The target was ribosome-binding factor A from an unclassified Mesorhizobium.

Target sequence: MVADEKVKSAISKVVRDKIHSGKILNVVVNRDTTTDGDNILNVYVIFDSKNNKIDARETIGITRQVRNNLSEIGEDSFPIFFYVAKSEAGDLAEAK

Starting minibinder sequence: MSKKLFEYLLKQLEKEDKKMYETIIEALKKDPSVSSPEEAIEKVLDKYSNNVIAILDAIVSVMQ

The two are predicted to dock like this:
Amino acid sequence: MVADEKVKSAISKVVRDKIHSGKILNVVVNRDTTTDGDNILNVYVIFDSKNNKIDARETIGITRQVRNNLSEIGEDSFPIFFYVAKSEAGDLAEAK
Amino acid sequence: MSKKLFEYLLKQLEKEDKKMYETIIEALKKDPSVSSPEEAIEKVLDKYSNNVIAILDAIVSVMQ
């Protein structure tokens, strides 16, 4: 039962450390399960960049690093990342 | 554990890019020569969207 704020913080650290080709506006984490009952986190990374893209090279290894950080705080859910440009994000862009 | 999650991720990849899904499945069947999973992703970075690459990164993480 890891607090959602702690999960968000652990994920945000990795994302902000690795992604520099756009400004990270928000990281939104929704708990979910697969149809087979596996626990996942749907992670929406809201970014602002000139071309509505981030450099995909920066995203390689993010899942592994996030899994390591989450495991250290007792969160075993599997993170799945969605990169969403600010222009397409709607209400998701409204975080600090 | 990870076999069902792997299959889920392949289904998500198919939703994002069916052609990429077919390419990954074919590569997994035929070619063990890719020396690391992250190297395989680097070879396709310029061809696919951020979300396709994110799903590939997730698949690589499950396989480790």

All structures and binding effects described here were computed, and none was measured.

The first candidate carried the binder replacement L5I, which left predicted affinity about the same. In helix 1, I5 lay against the target's D38 and F78. The starting design could not be placed reliably on the target, so there were no earlier contacts to compare. It remained the template, the best design so far and the basis for the next candidate.

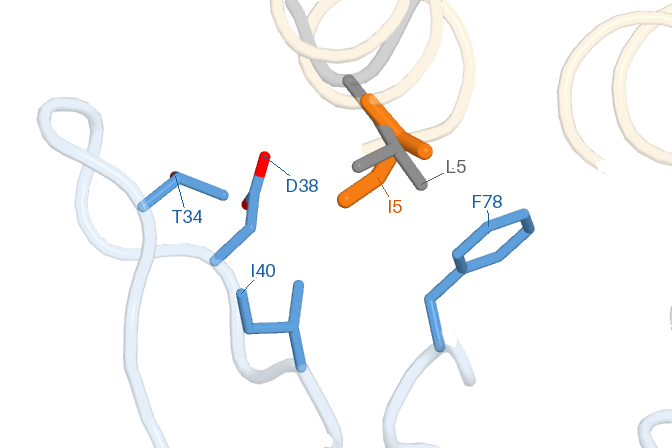
L5I beside target T34, D38, I40 and F78, with the old side chain gray, the new one orange and target residues blue. Throughout, dashed lines are the polar contacts of just the one model drawn; only those that persist from model to model count as bonds in the text.

L45V, in the loop after helix 3, brought a predicted gain and became the template. V45 rested against the target's A56 and R57. The shorter, branched side chain may have fitted that helical surface better, though leucine's placement was too uncertain to confirm this.

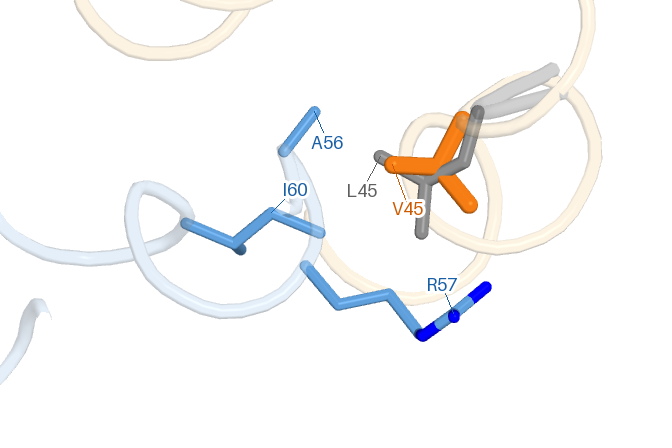
L45V with target A56, R57 and I60.

Y8Q, D46E, A54K and A58M together made binding far less likely, by the model. In the template, Y8 had touched target T34, I40 and I80, and D46 had formed a salt bridge with target R57. In helix 4, A54 had met target F81 and Y83, and A58 target F78. The candidate had no dependable binding position. Long side chains may have crowded the aromatic surface where the alanines sat, but no replacement was tested alone.

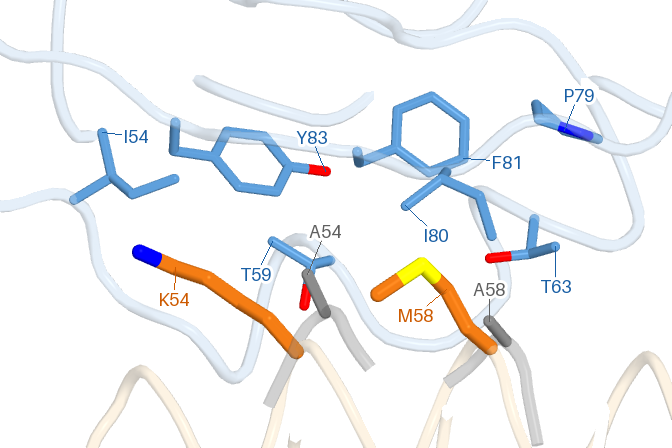
A54K and A58M near target residues including I80, F81 and Y83.

L5I, tried again with V45 present, made no appreciable difference to predicted affinity and was set aside. Leucine had contacted target F78, while isoleucine also reached target D38. Elsewhere, binder K4 met target D38 and binder S61 met target R64. Extra contacts alone did not amount to an improvement.

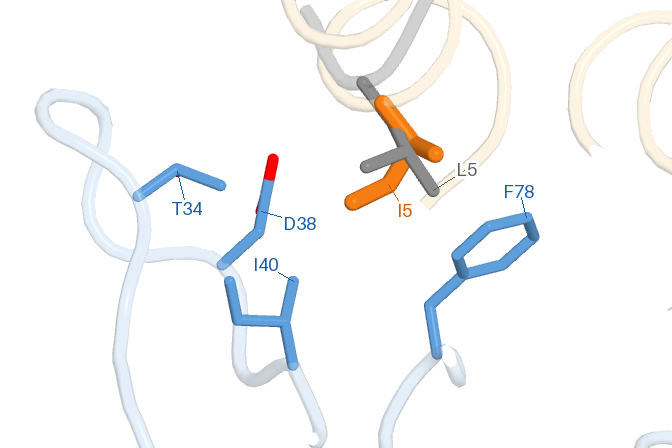
L5I with target T34, D38, I40 and F78.

The pair S2N and I25V was expected to enhance affinity greatly, and both entered the template. S2 had only grazed the target's D38, whereas N2 hydrogen-bonded to it, an amide being a good donor for a carboxylate. Position 25, in helix 2, had no lasting target contact before or after. The new bond was a possible contributor, but so was altered packing within the binder.

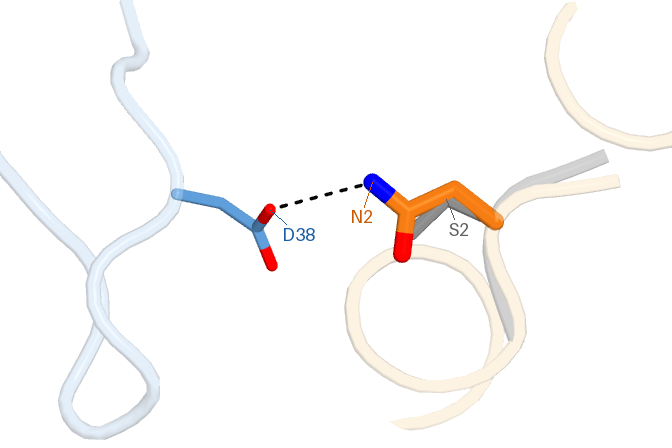
S2N beside target D38.

Combining L9N, V45A, N50Q and D57H gave a large predicted loss, with no reliable placement on the target. Previously, L9 had covered target F78 and I80, V45 had met target A56, R57 and I60, and N50 had bonded to the backbone of target I54. D57 had hydrogen-bonded to the target backbone at G61, I62 and T63, and to the T63 side chain. A compact carboxylate suits such a cluster of donors, and histidine probably could not substitute, although lost hydrophobic contact could also have mattered.

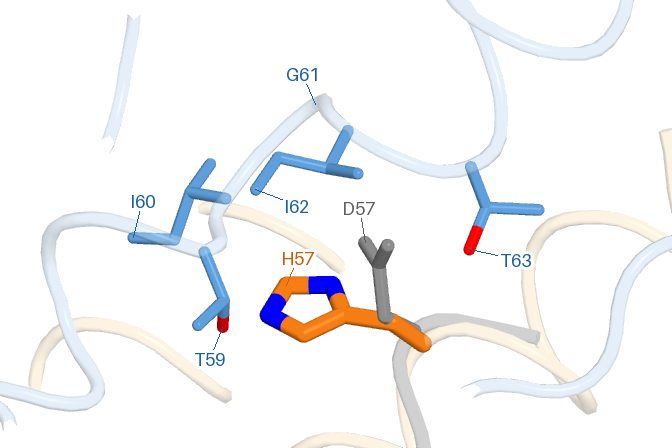
D57H beside the target stretch from T59 to T63.

E42N, in helix 3, was expected to reduce affinity. Both side chains leaned on the target's I60, so the contacts did not explain the result. Removing a negative charge near target R57 may have weakened a longer-range attraction.

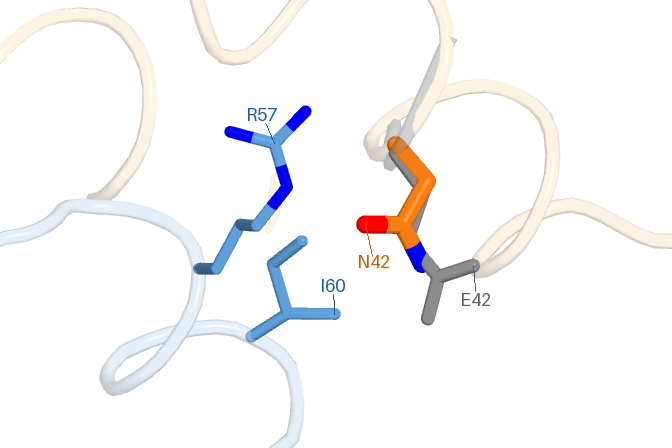
E42N with target R57 and I60.

A candidate with E14K, K19E, A40L and Y48V was more likely to bind, by the model, and all four replacements were kept. None of these positions held a steady target contact in either design. Binder E38 even lost a salt bridge with target R64, and binder N50 its packing against target I54. The benefit may have come through the binder's own fold, since the interface offered no explanation.

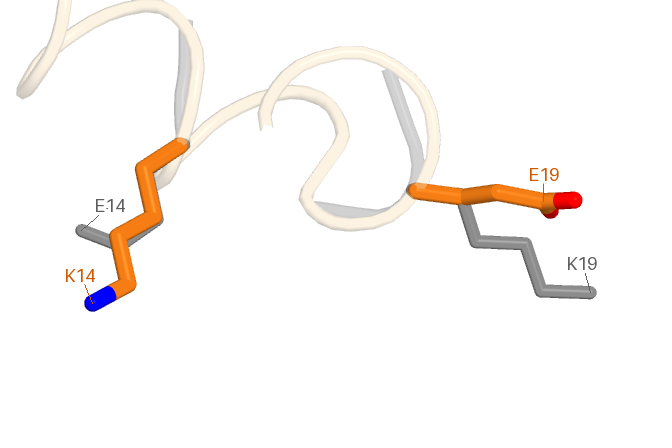
E14K and K19E, with no target residue near enough to draw.

E42L, N51I, S61D and Q64D produced a large predicted loss. L42 gained contact with target R57, and D61 and D64 formed salt bridges with target R67 and R64, respectively. However, N51's hydrogen bond to the backbone of target Y83 disappeared, as did S61's hydrogen bonding with target R67. Exposed salt bridges often yield little because charged groups must shed water to pair, and these may have been a poor exchange for the original bonds.

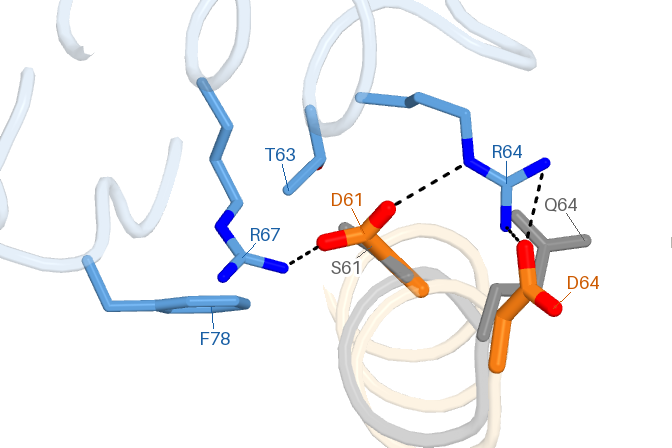
S61D and Q64D with target T63, R64, R67 and F78.

With L9R, E38Q, D46R and D57I, affinity was expected to fall sharply, and no trustworthy complex emerged. L9R put a charge where leucine had met target F78 and I80, while E38Q altered a contact with target I60. D46R turned the partner of target R57 positive, and D57I removed the side chain that had accepted hydrogen bonds from target G61 through T63. Several of these changes could plausibly have done harm.

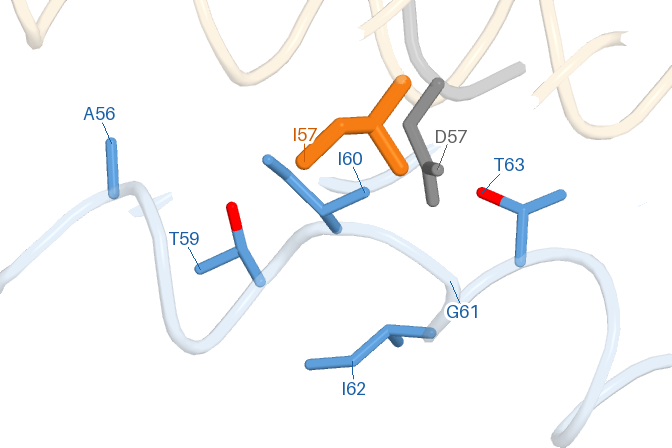
D57I laid onto the template's pose, with target A56 and T59 through T63.

N50Q and I53A, both in helix 4, were about neutral for predicted affinity and were not retained. Q50 lay against target I54 and Y83 instead of bonding to the I54 backbone, and A53 only brushed target A56, which I53 had contacted more fully. Binder V45 and N51 gained packing against target I60 and Y83, respectively, while binder E38 left I60. Small gains and losses may have cancelled.

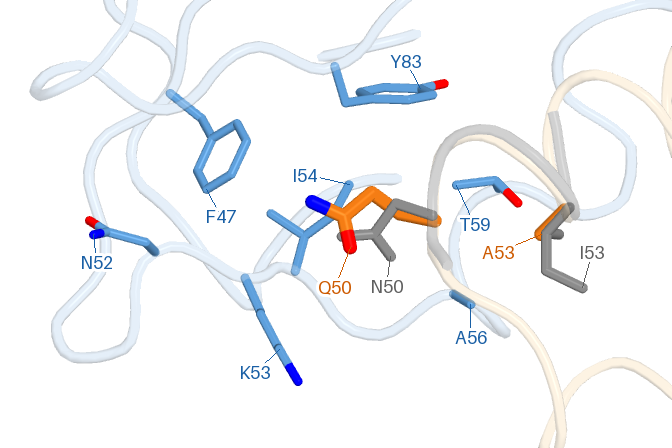
N50Q and I53A near target residues including I54, A56, T59 and Y83.

The combination of L5I, Q12L, N50V and V62N yielded a predicted gain and became the template. L12 reached target I80, where glutamine had made no stable contact. V50 traded the backbone hydrogen bond for nonpolar contact with target I54, A56 and Y83. I5 again added target D38, and N62 stayed against target F78. Because L5I alone had been neutral, better hydrophobic coverage from positions 12 and 50 was a reasonable, though unisolated, explanation.

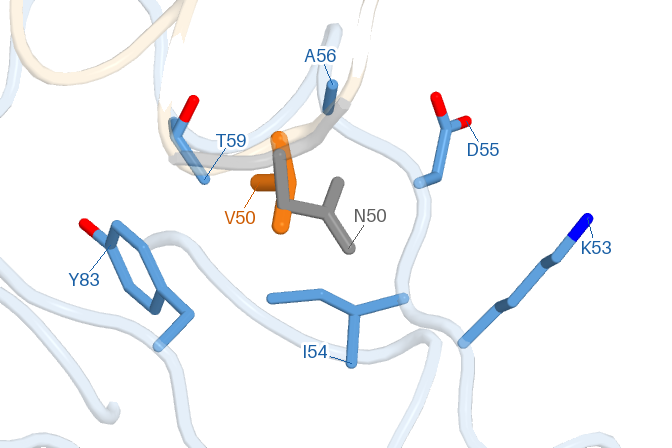
N50V among target residues including I54, A56 and Y83.

N2S, I5L, S61A and N62F left the binder less likely to bind, by the model. S2 still hydrogen-bonded to target D38, L5 added a backbone hydrogen bond with it, and F62 remained against target F78. A61 kept the backbone hydrogen bond with target R67 but lacked serine's side-chain bond. That missing hydroxyl was the clearest loss, although the bulkier F62 or the reversions could have contributed.

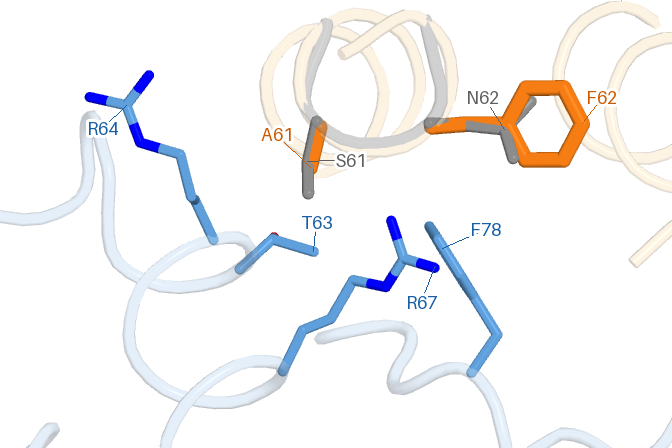
S61A and N62F with target T63, R64, R67 and F78.

I24L was expected to enhance affinity and was carried forward. Neither side chain at this helix 2 position consistently touched the target. The benefit belonged to this replacement alone and was presumably indirect, perhaps through leucine fitting better between the binder's helices.

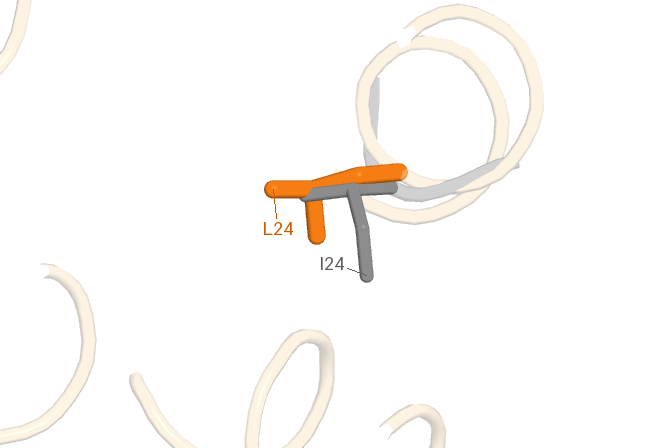
I24L, with no target residue close enough to show.

D46N with Q64R left predicted affinity essentially unchanged, so the template stood. N46 barely reached target R57, giving up the salt bridge, and the binder's new R64 sat near the like-charged R64 of the target. Both changes looked unfavorable, so their tolerance suggested that these particular charge interactions mattered little.

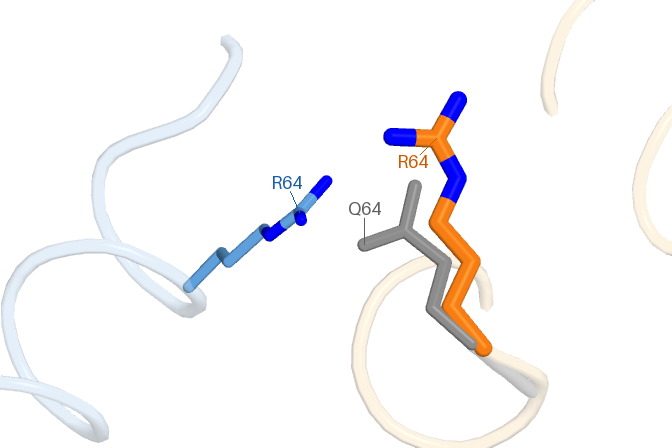
Binder Q64R beside the target's R64.

A large predicted loss followed L9I, I41M, D46S and D57Y. I9 kept target F78 but lost I80, M41 no longer held target I60, and S46 lost target R57. Y57 still touched target I60 but made none of aspartate's hydrogen bonds. Since the salt bridge from position 46 had just appeared dispensable, the lost D57 network and thinner hydrophobic contact were likelier causes.

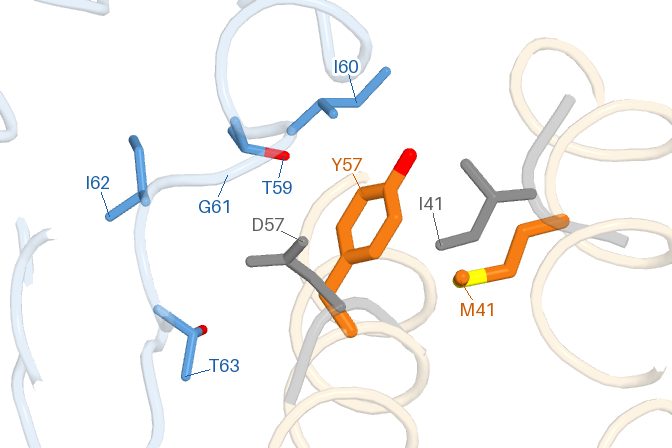
D57Y and I41M with target T59 through T63.

K4Y, L12V, V50I and N51M were together expected to reduce affinity. Y4 kept target D36 but lost D38, and the shorter V12 fell out of contact with target I80. I50 lost target T59, while M51 met target F82 instead of bonding to the Y83 backbone. Binder I53 and A54 also lost their packing against target A56 and Y83, respectively, suggesting that helix 4 sat less snugly.

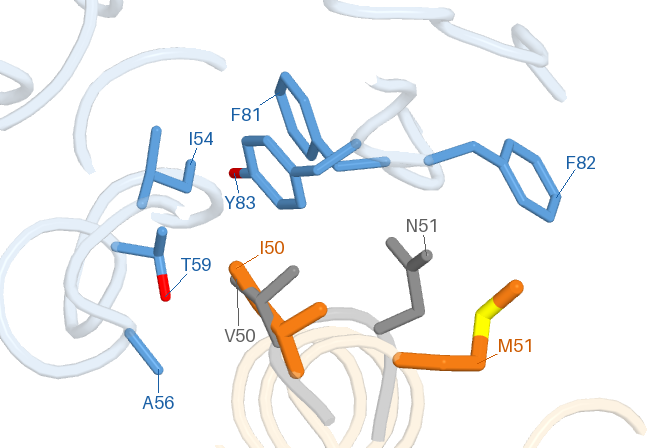
V50I and N51M with target I54, A56, T59, F81, F82 and Y83.

The candidate bearing L9W, V50F, I53A and S61D was far less likely to bind, by the model. W9 and A53 kept their predecessors' partners, F50 additionally reached target F47 and K53, and D61 exchanged serine's hydrogen bonds for salt bridges with target R64 and R67. Meanwhile, binder A54 lost target F81 and binder N62 lost target F78. The large rings may have propped the surfaces apart, and S61D had again appeared in a large predicted loss.

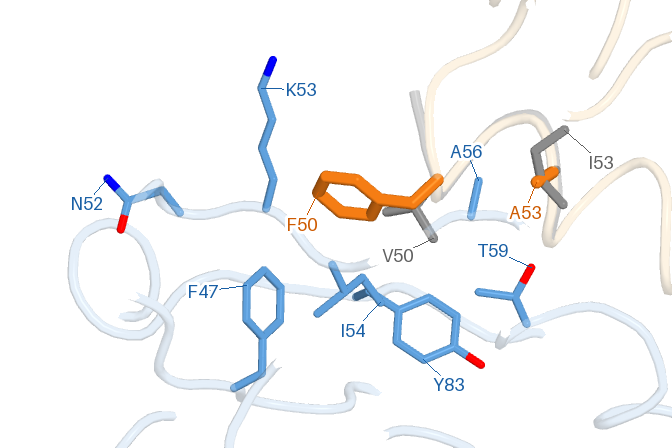
V50F and I53A near target residues including F47, K53, I54, A56 and Y83.

The best design overall was the template established by I24L, with a large predicted gain over the start. It carried S2N, L5I, Q12L, E14K, K19E, I24L, I25V, A40L, L45V, Y48V, N50V and V62N.

Final sequence: MNKKIFEYLLKLLKKEDKEMYETLVEALKKDPSVSSPEELIEKVVDKVSVNVIAILDAIVSNMQ

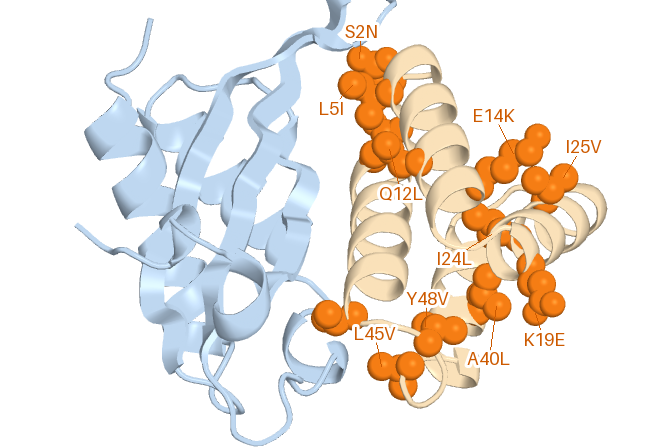
The whole final complex, with the target pale blue, the binder pale orange and side chains that differ from the start as orange spheres.

The predictions favored a binder that covered the target's hydrophobic surfaces with closely fitting side chains. From helix 1, I5, Y8, L9 and L12 covered the patch around target I40, F78 and I80, with leucine or isoleucine serving about equally at position 5. Valines at binder positions 45 and 50 suited the surface around target A56, and small alanines at 54 and 58 lay against target F81, Y83 and F78. Positions away from the interface, notably binder L24, also counted.

Among polar groups, the predictions favored binder D57 against target G61 through T63, N51 against the backbone of target Y83, S61 against target R67, and E42 near target R57. N2 belonged to a strongly favored pair, though serine could also bond to target D38. The changes to avoid were replacing binder D57 or N51, putting polar or bulky residues at position 9, enlarging the interface alanines, and trading S61's hydrogen bonds for salt bridges. Those cautions came from grouped replacements, so each remained an inference about what the model preferred.